The binder covered a surface of the head-tail adaptor protein made up of several strands and their neighboring loops, where hydrophobic and aromatic side chains lay among polar residues and lysines. It was a 65-residue minibinder that met this surface with two helices and the loop joining them.

Target sequence: MVKQYPYILKLFQEAEATFNQATAEWEGGEAKWVTISYCRDEINGGGSKITKTDGEAYVYSAVVYAPKHCPSINTGAKIQVWNGNVLRLEATVQRFAKEQLHTRIWV

Starting binder sequence: GALEELERDYRQDMREFLAFAREKLDNPEPGQTPAQTRIVRRIQAKAAREIYEDYLRKRAEILAA

Here is the predicted structure of the unmutated complex.
């Protein structure tokens, strides 16, 4: 049986710096790629368009499908799709939608 | 009815999410620091809140119909 979401979706996450009273130092502020969901990416072979959040038409490069429980991702966020240790896709999110059966992310 | 179906969908979504979340906490990436674990937990908490809030929104729509 073919897995519906065989790949890993990572989100580029910037941490807010916090002040540590014990050390008297600012901590955090480090960026990292965080696994947020399983997924599957598909290339836009047909040249389909979407309407971006600013109303502008955009010919998207790929769609990333994820389960409905994938957390919301802001437009402009950076994501990666991994197959094991192989990077399949790194892109900026153009549109995000939680739909009845899955989540779709256009890049 | 519609409300019963919504409740079933919510329970399934949350169950699937919690299984995913537990697996990621039990199996952190190699070299993951405590600070990075806190980021993971924060994102997981946000996702759980979104599932619950989506359920509440849909429930309110059904009850208003």
């Amino acid at each position: 049986m073919v897995k519906q979401y065989p790949y890993i979706l990572k989100l580029f996450q910037e941490a807010e710096a916090t002040f540590n009273q014990a050390t008297a130092e600012w901590e955090g502020g480090e960026a990292k790629w965080v696994t947020i969901s399983y997924c599957r990416d598909e290339i836009n072979g047909g040249g389909s368009k979407i309407t971006k959040t600013d109303g502008e038409a955009y010919v998207y490069s790929a769609v990333v499908y994820a389960p409905k429980h994938c957390p919301s991702i802001n437009t402009g966020a950076k994501i990666q799709v991994w197959n094991g240790n192989v990077l399949r896709l790194e892109a900026t999110v153009q549109r995000f939608a939680k739909e009845q059966l899955h989540t779709r992310i256009w890049v | 009815g519609a409300l019963e179906e919504l409740e079933r969908d919510y329970r399934q979504d949350m169950r699937e999410f919690l299984a995913f979340a537990r697996e990621k906490l039990d199996n952190p990436e190699p070299g993951q620091t405590p600070a990075q674990t806190r980021i993971v937990r924060r994102i997981q908490a946000k996702a759980a809140r979104e599932i619950y809030e989506d359920y509440l929104r849909k429930r309110a729509e059904i009850l208003a119909a």

All structures and all gains or losses in binding described here came from computation, and none was checked by experiment. Each design was made from the best one so far, called the reference, and compared with it. The starting binder was the first reference.

The first design combined K46N and E50D in the second helix, and it ranked worse. In the reference, the binder's Lys46 and Glu50 both hydrogen-bonded to the backbone of target Ser72, and Glu50 also bonded to that serine's side chain and formed a salt bridge with target Lys98. The variant could not be placed reliably on the target. Both replacements were shorter and may have fallen short of these partners, but their effects could not be separated.

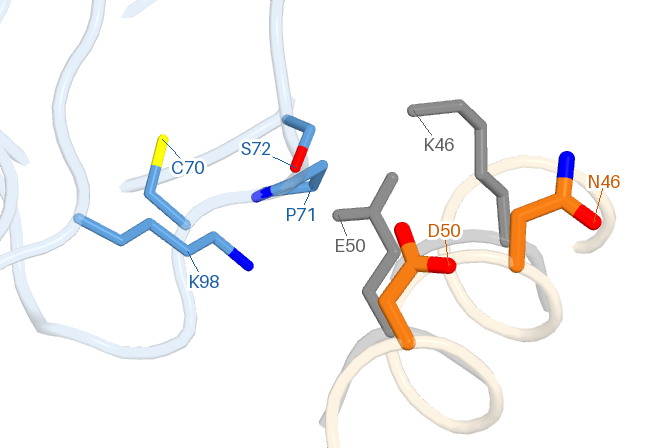
The E50D and K46N substitutions near target Pro71, Ser72 and Lys98, with old side chains in gray, new ones in orange and target residues in blue. The close-ups each come from a single predicted structure, whose polar contacts are dashed; the discussion ignores those that don't recur across predictions.

F20M, in the first helix, was predicted to weaken binding greatly. The binder's Phe20 had rested against target Ile36, Ser37 and Tyr38, whereas the methionine design had no dependable binding geometry. Methionine is hydrophobic too, so this patch probably needed the broad, rigid face of a phenyl ring as well as a nonpolar group.

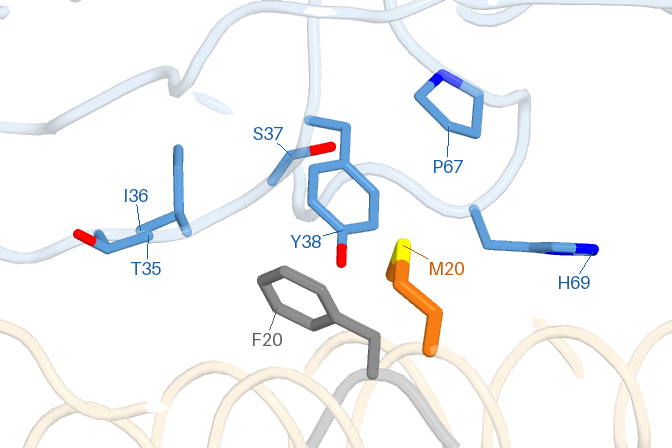
The F20M substitution beside target Thr35, Ile36, Ser37 and Tyr38.

With D13G, the design ranked lower. The binder's Asp13 had formed a salt bridge with target Lys68, and the variant's position on the target was uncertain. Glycine removed the negative charge and also tends to destabilize helices, and either effect could have contributed.

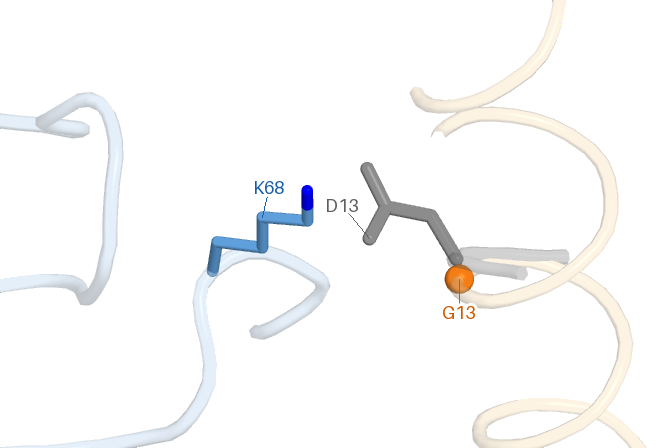
The D13G substitution beside target Lys68.

D13E together with E29P ranked far worse. Glutamate preserved the charge that had paired with target Lys68. Proline, however, removed the binder's loop residue Glu29, which had made a salt bridge with target Lys10 and a hydrogen bond with target Thr35, and it would also have restricted the loop's backbone. That made proline the likelier cause, although the paired substitutions and the lack of a trustworthy model left the question open.

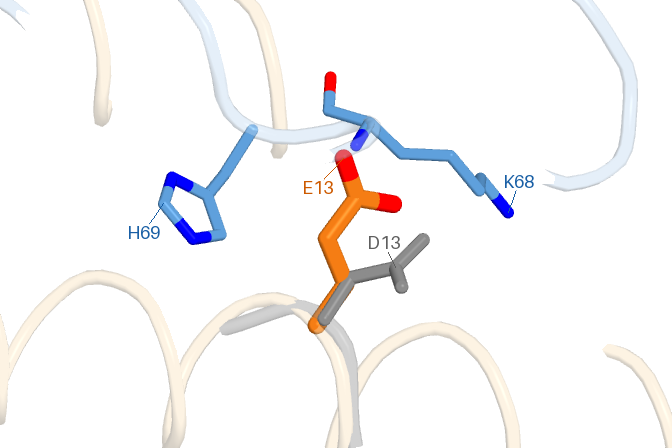
The D13E substitution near target Lys68 and His69.

The pair F20H and I51V was expected to hurt binding severely. Histidine put a smaller, more polar ring where the binder's Phe20 had covered target Ile36, Ser37 and Tyr38, while valine shortened a side chain that had touched target His69. No convincing complex emerged. The result fitted a preference for a large nonpolar ring at binder position 20, but the valine may have shared the blame.

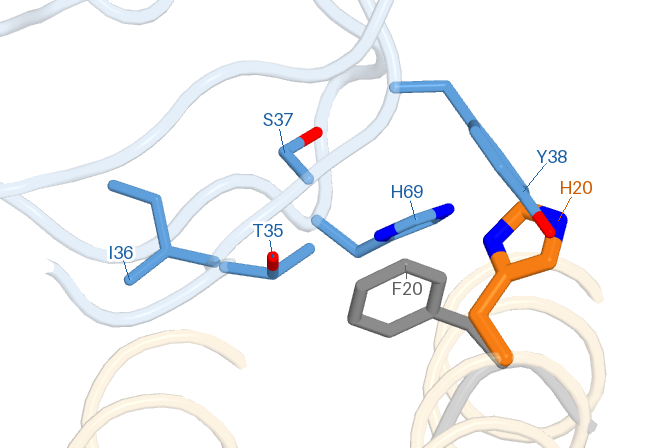
The F20H substitution near target Ile36, Ser37 and Tyr38, with the variant laid onto the earlier design's pose.

K24Y, in the first helix, ranked better and became the reference. Like the lysine before it, the binder's Tyr24 lay against target Thr35, and a ring plausibly offered that strand a broader, less mobile surface. Contacts also appeared elsewhere: binder Gln32 hydrogen-bonded to target Lys32, binder Val40 met target Val34, and binder Glu50 met target Pro71.

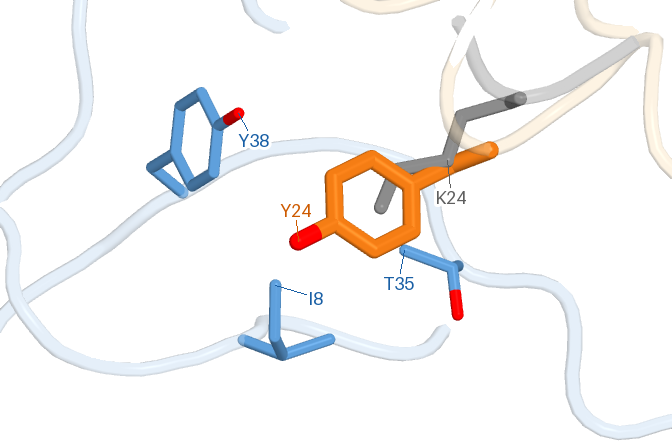
The K24Y substitution near target Ile8, Thr35 and Tyr38.

F17L left the ranking about the same, and it was not carried forward. Leucine contacted target His69 as the binder's Phe17 had, suggesting that an aliphatic side chain could do this job. Elsewhere, the binder's loop lost contacts with target Lys32 but regained a hydrogen bond to target Thr35, and the second helix added contacts with target Val34 and Ile36.

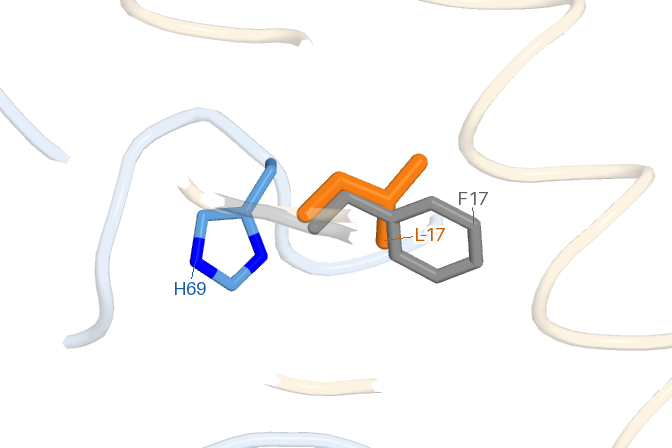
The F17L substitution beside target His69.

When E50D was made alone, the modelled interface deteriorated sharply. The binder's Glu50 had lain along target Pro71 and Ser72, hydrogen-bonded to the serine's backbone and side chain, and paired with target Lys98. With aspartate, the binder had no well-defined placement. The charge was unchanged, so the loss of one methylene group of reach was a likely explanation, perhaps aided by aspartate's poorer fit in helices.

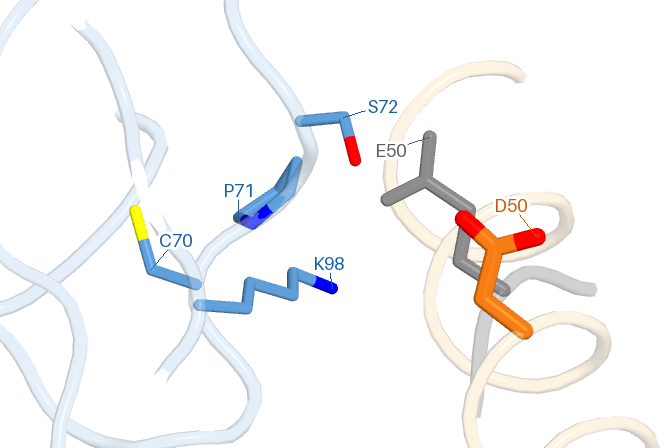
The E50D substitution near target Pro71, Ser72 and Lys98.

A design carrying D13N and E50F ranked far lower. It neutralized the binder acids that had paired with target Lys68 and Lys98, and phenylalanine could not supply the side-chain hydrogen bonds to target Ser72. The predicted arrangement was unreliable. Losing these polar interactions probably mattered, though neither substitution could be blamed individually.

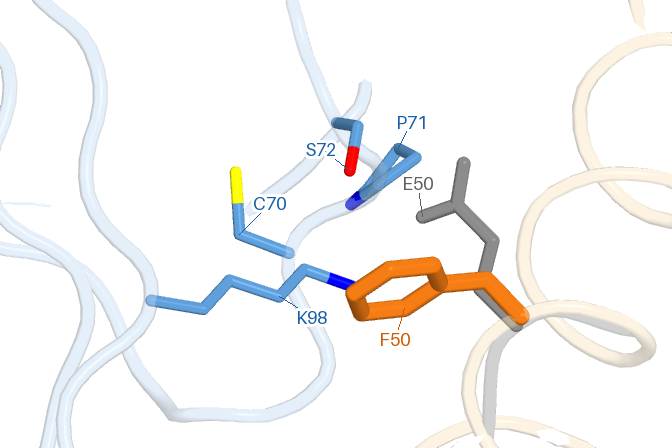
The E50F substitution near target Pro71, Ser72 and Lys98, with the variant superimposed on the earlier design's pose.

Q36M, in the second helix, made no appreciable difference to the ranking, so the reference stood. The binder's Gln36 had hydrogen-bonded to the backbone of target Ala31 and leaned against target Lys32. Methionine kept only the latter contact. New contacts from binder Ile39 to target Val34 and from binder Ile43 to target Ile36 may have offset the lost bond.

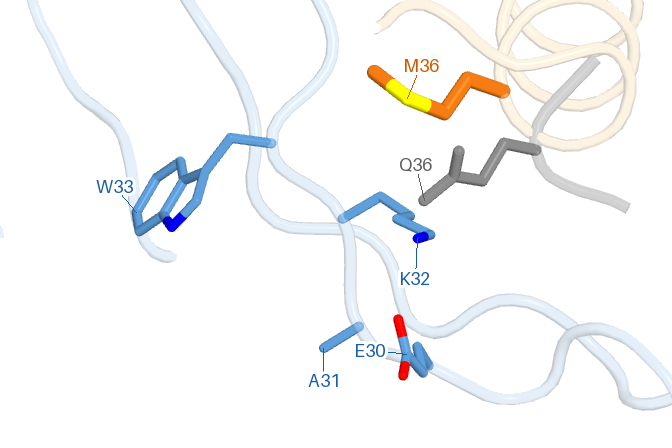
The Q36M substitution near target Ala31, Lys32 and Trp33.

D13E combined with Q36M was predicted to strengthen binding, and both entered the reference. Where the binder's Asp13 had reached only target Lys68, Glu13 formed salt bridges with target Lys68 and Lys98 and lay against target Lys68 and His69. Met36 behaved as it had alone. Since Q36M by itself had been neutral, the gain most likely came from the longer acid. This also strengthened the suspicion that proline had caused the earlier setback with D13E and E29P.

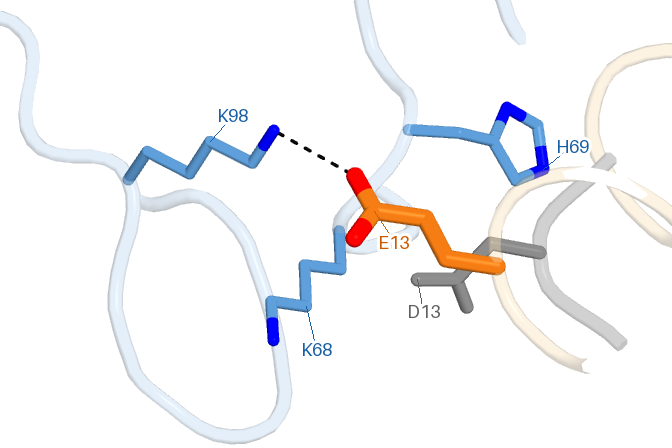
The D13E substitution near target Lys68, His69 and Lys98.

The next design, V40K, ranked higher and replaced the reference. The binder's Lys40 contacted target Val34 just as valine had, with no new salt bridge of its own. Binder Phe20, Ile39 and Ile43 gained contacts with target Thr35, Ala15 and Val34, respectively, while binder Glu13 and Glu29 lost their salt bridges to target Lys98 and Lys10. Lysine suits a helix better than valine does, which may have helped, but the contacts did not clearly explain the gain.

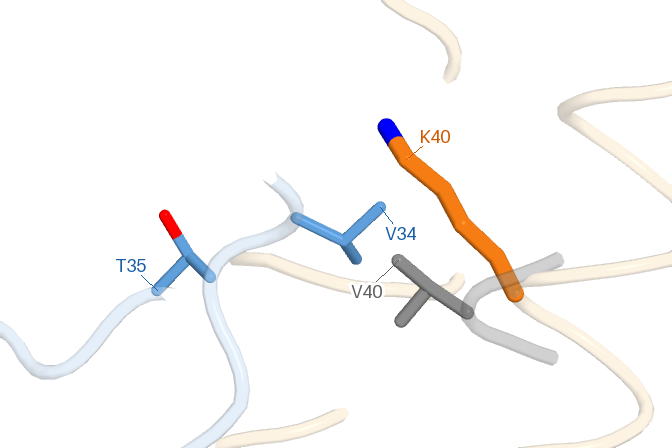
The V40K substitution beside target Val34 and Thr35.

E23N with I39S was predicted to weaken binding markedly. The binder's Glu23 had only grazed target Tyr38, whereas its Ile39 had sat against target Gln13 and Ala15. The variant did not settle into a credible position. Exchanging that hydrophobic bulk for a small polar serine seemed the greater loss, although it was not tested alone.

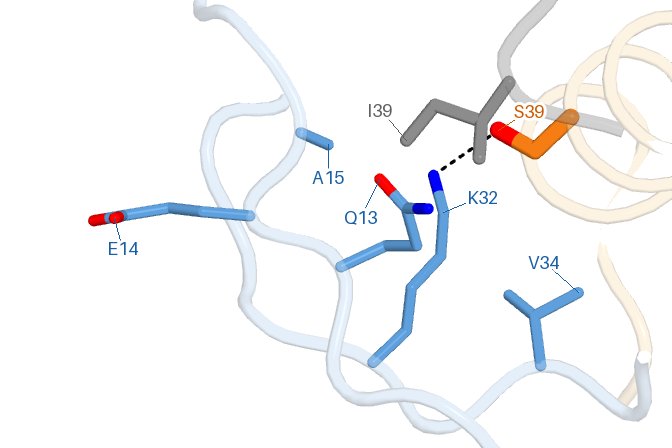
The I39S substitution near target Gln13, Ala15 and Val34.

Y24K, which restored the starting residue, ranked far worse. In this reference the binder's Tyr24 spanned target Ile8, Thr35 and Tyr38, and with lysine the binding mode became uncertain. Together with the earlier gain from K24Y, this suggested that the patch favored an aromatic ring over a flexible, charged chain.

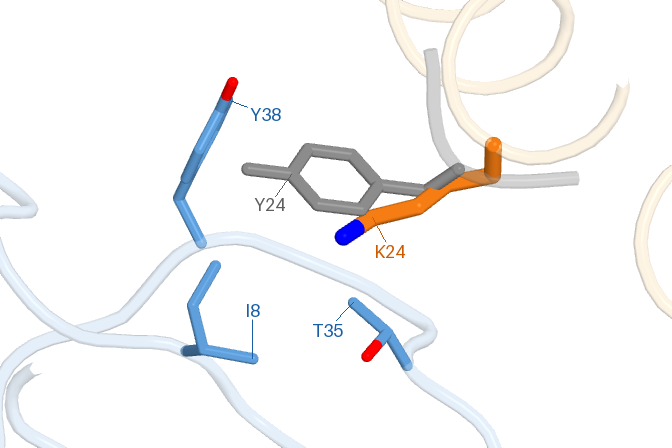
The Y24K substitution near target Ile8, Thr35 and Tyr38, with the variant laid onto the earlier design's pose.

With E16G and I39L, the modelled interface deteriorated. Binder position 16 was only marginally in touch with target His69 before and after, and Leu39 kept the isoleucine's contacts with target Gln13 and Ala15. Binder Met36 and Ile43 lost contact with target Val34 and Gln13, respectively, while binder Arg38 gained polar interactions with target Thr18 and Glu27. The contacts gave no clear cause, but a glycine within the first helix or the altered branching at position 39 could have been responsible.

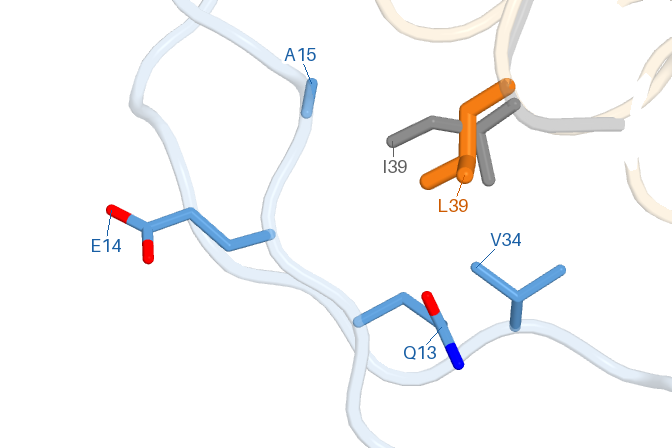
The I39L substitution near target Gln13, Ala15 and Val34.

Y24F paired with Q44Y was expected to help, and the design became the reference. The binder's Phe24 retained the contacts with target Ile8, Thr35 and Tyr38, so the tyrosine hydroxyl appeared dispensable. Binder Gln44 had made no lasting contact, but Tyr44 hydrogen-bonded to the backbone of target Thr35. Binder Glu13 also recovered its salt bridge with target Lys98. The new hydrogen bond was a plausible source of the gain, though neither substitution was tried separately.

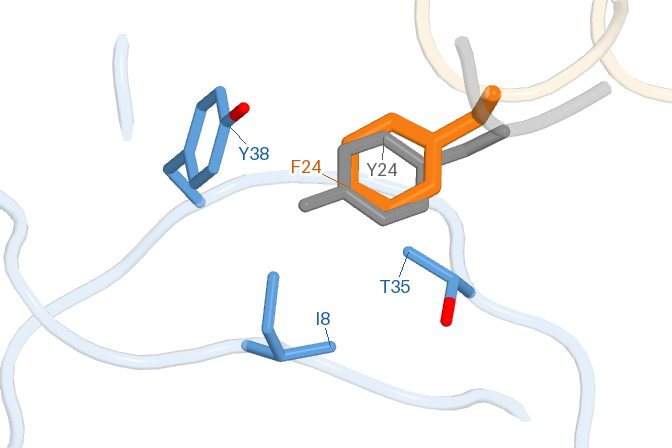
The Y24F substitution near target Ile8, Thr35 and Tyr38.

E13S and E29T together ranked far lower. The binder's Ser13 merely brushed target Lys68 and His69, without glutamate's salt bridges to target Lys68 and Lys98, and its Thr29 lost the hydrogen bond to target Thr35. Binder Asp9 and Glu50 picked up salt bridges to those lysines, apparently without making up the difference. Both replacements were short and neutral, and their individual costs remained unknown.

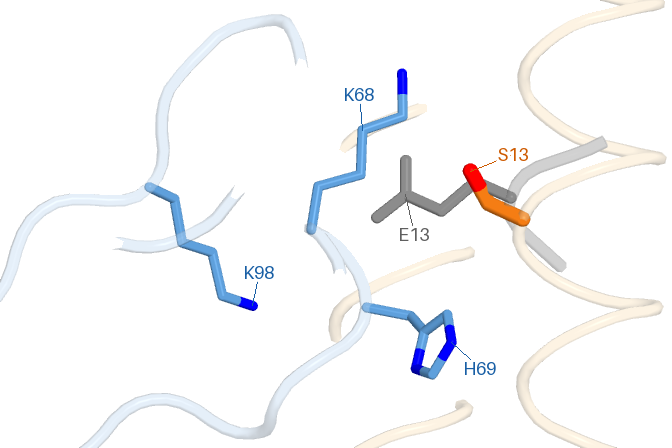
The E13S substitution near target Lys68, His69 and Lys98.

The best design overall was the one made with Y24F and Q44Y. Relative to the start it carried D13E, K24F, Q36M, V40K and Q44Y. It ranked far better than the starting binder, and its interface was predicted with confidence.

Final binder sequence: GALEELERDYRQEMREFLAFAREFLDNPEPGQTPAMTRIKRRIYAKAAREIYEDYLRKRAEILAA

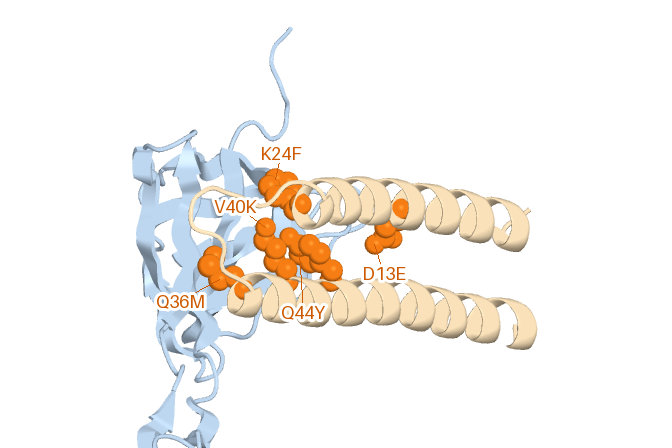
The whole final complex, with the target in pale blue, the binder in pale orange and the side chains that differ from the start as orange spheres.

On this target, the predictions favored aromatic rings over the strand running from Thr35 to Tyr38: phenylalanine at binder position 20, and phenylalanine or tyrosine at position 24, which also reached target Ile8. They favored long acids at binder positions 13 and 50, with Glu13 facing target Lys68 and Lys98 and Glu50 hydrogen-bonding to target Ser72. Binder Glu29 and Tyr44 supplied hydrogen bonds to target Thr35, although their separate value was not established.

Hydrophobic side chains completed the modelled interface, with binder Ile39 and Ile43 against target Gln13 and the nearby strand, Ala47 against target Pro71, and Phe17 and Ile51 against target His69. Lysine was preferred to valine at binder position 40, while positions 17 and 36 tolerated leucine and methionine. The clearest substitutions to avoid were methionine at 20, lysine at 24, aspartate at 50 and glycine at 13. With less certainty, because they came only in pairs, the predictions also disfavored neutral polar residues at 13, proline or threonine at 29, and serine at 39.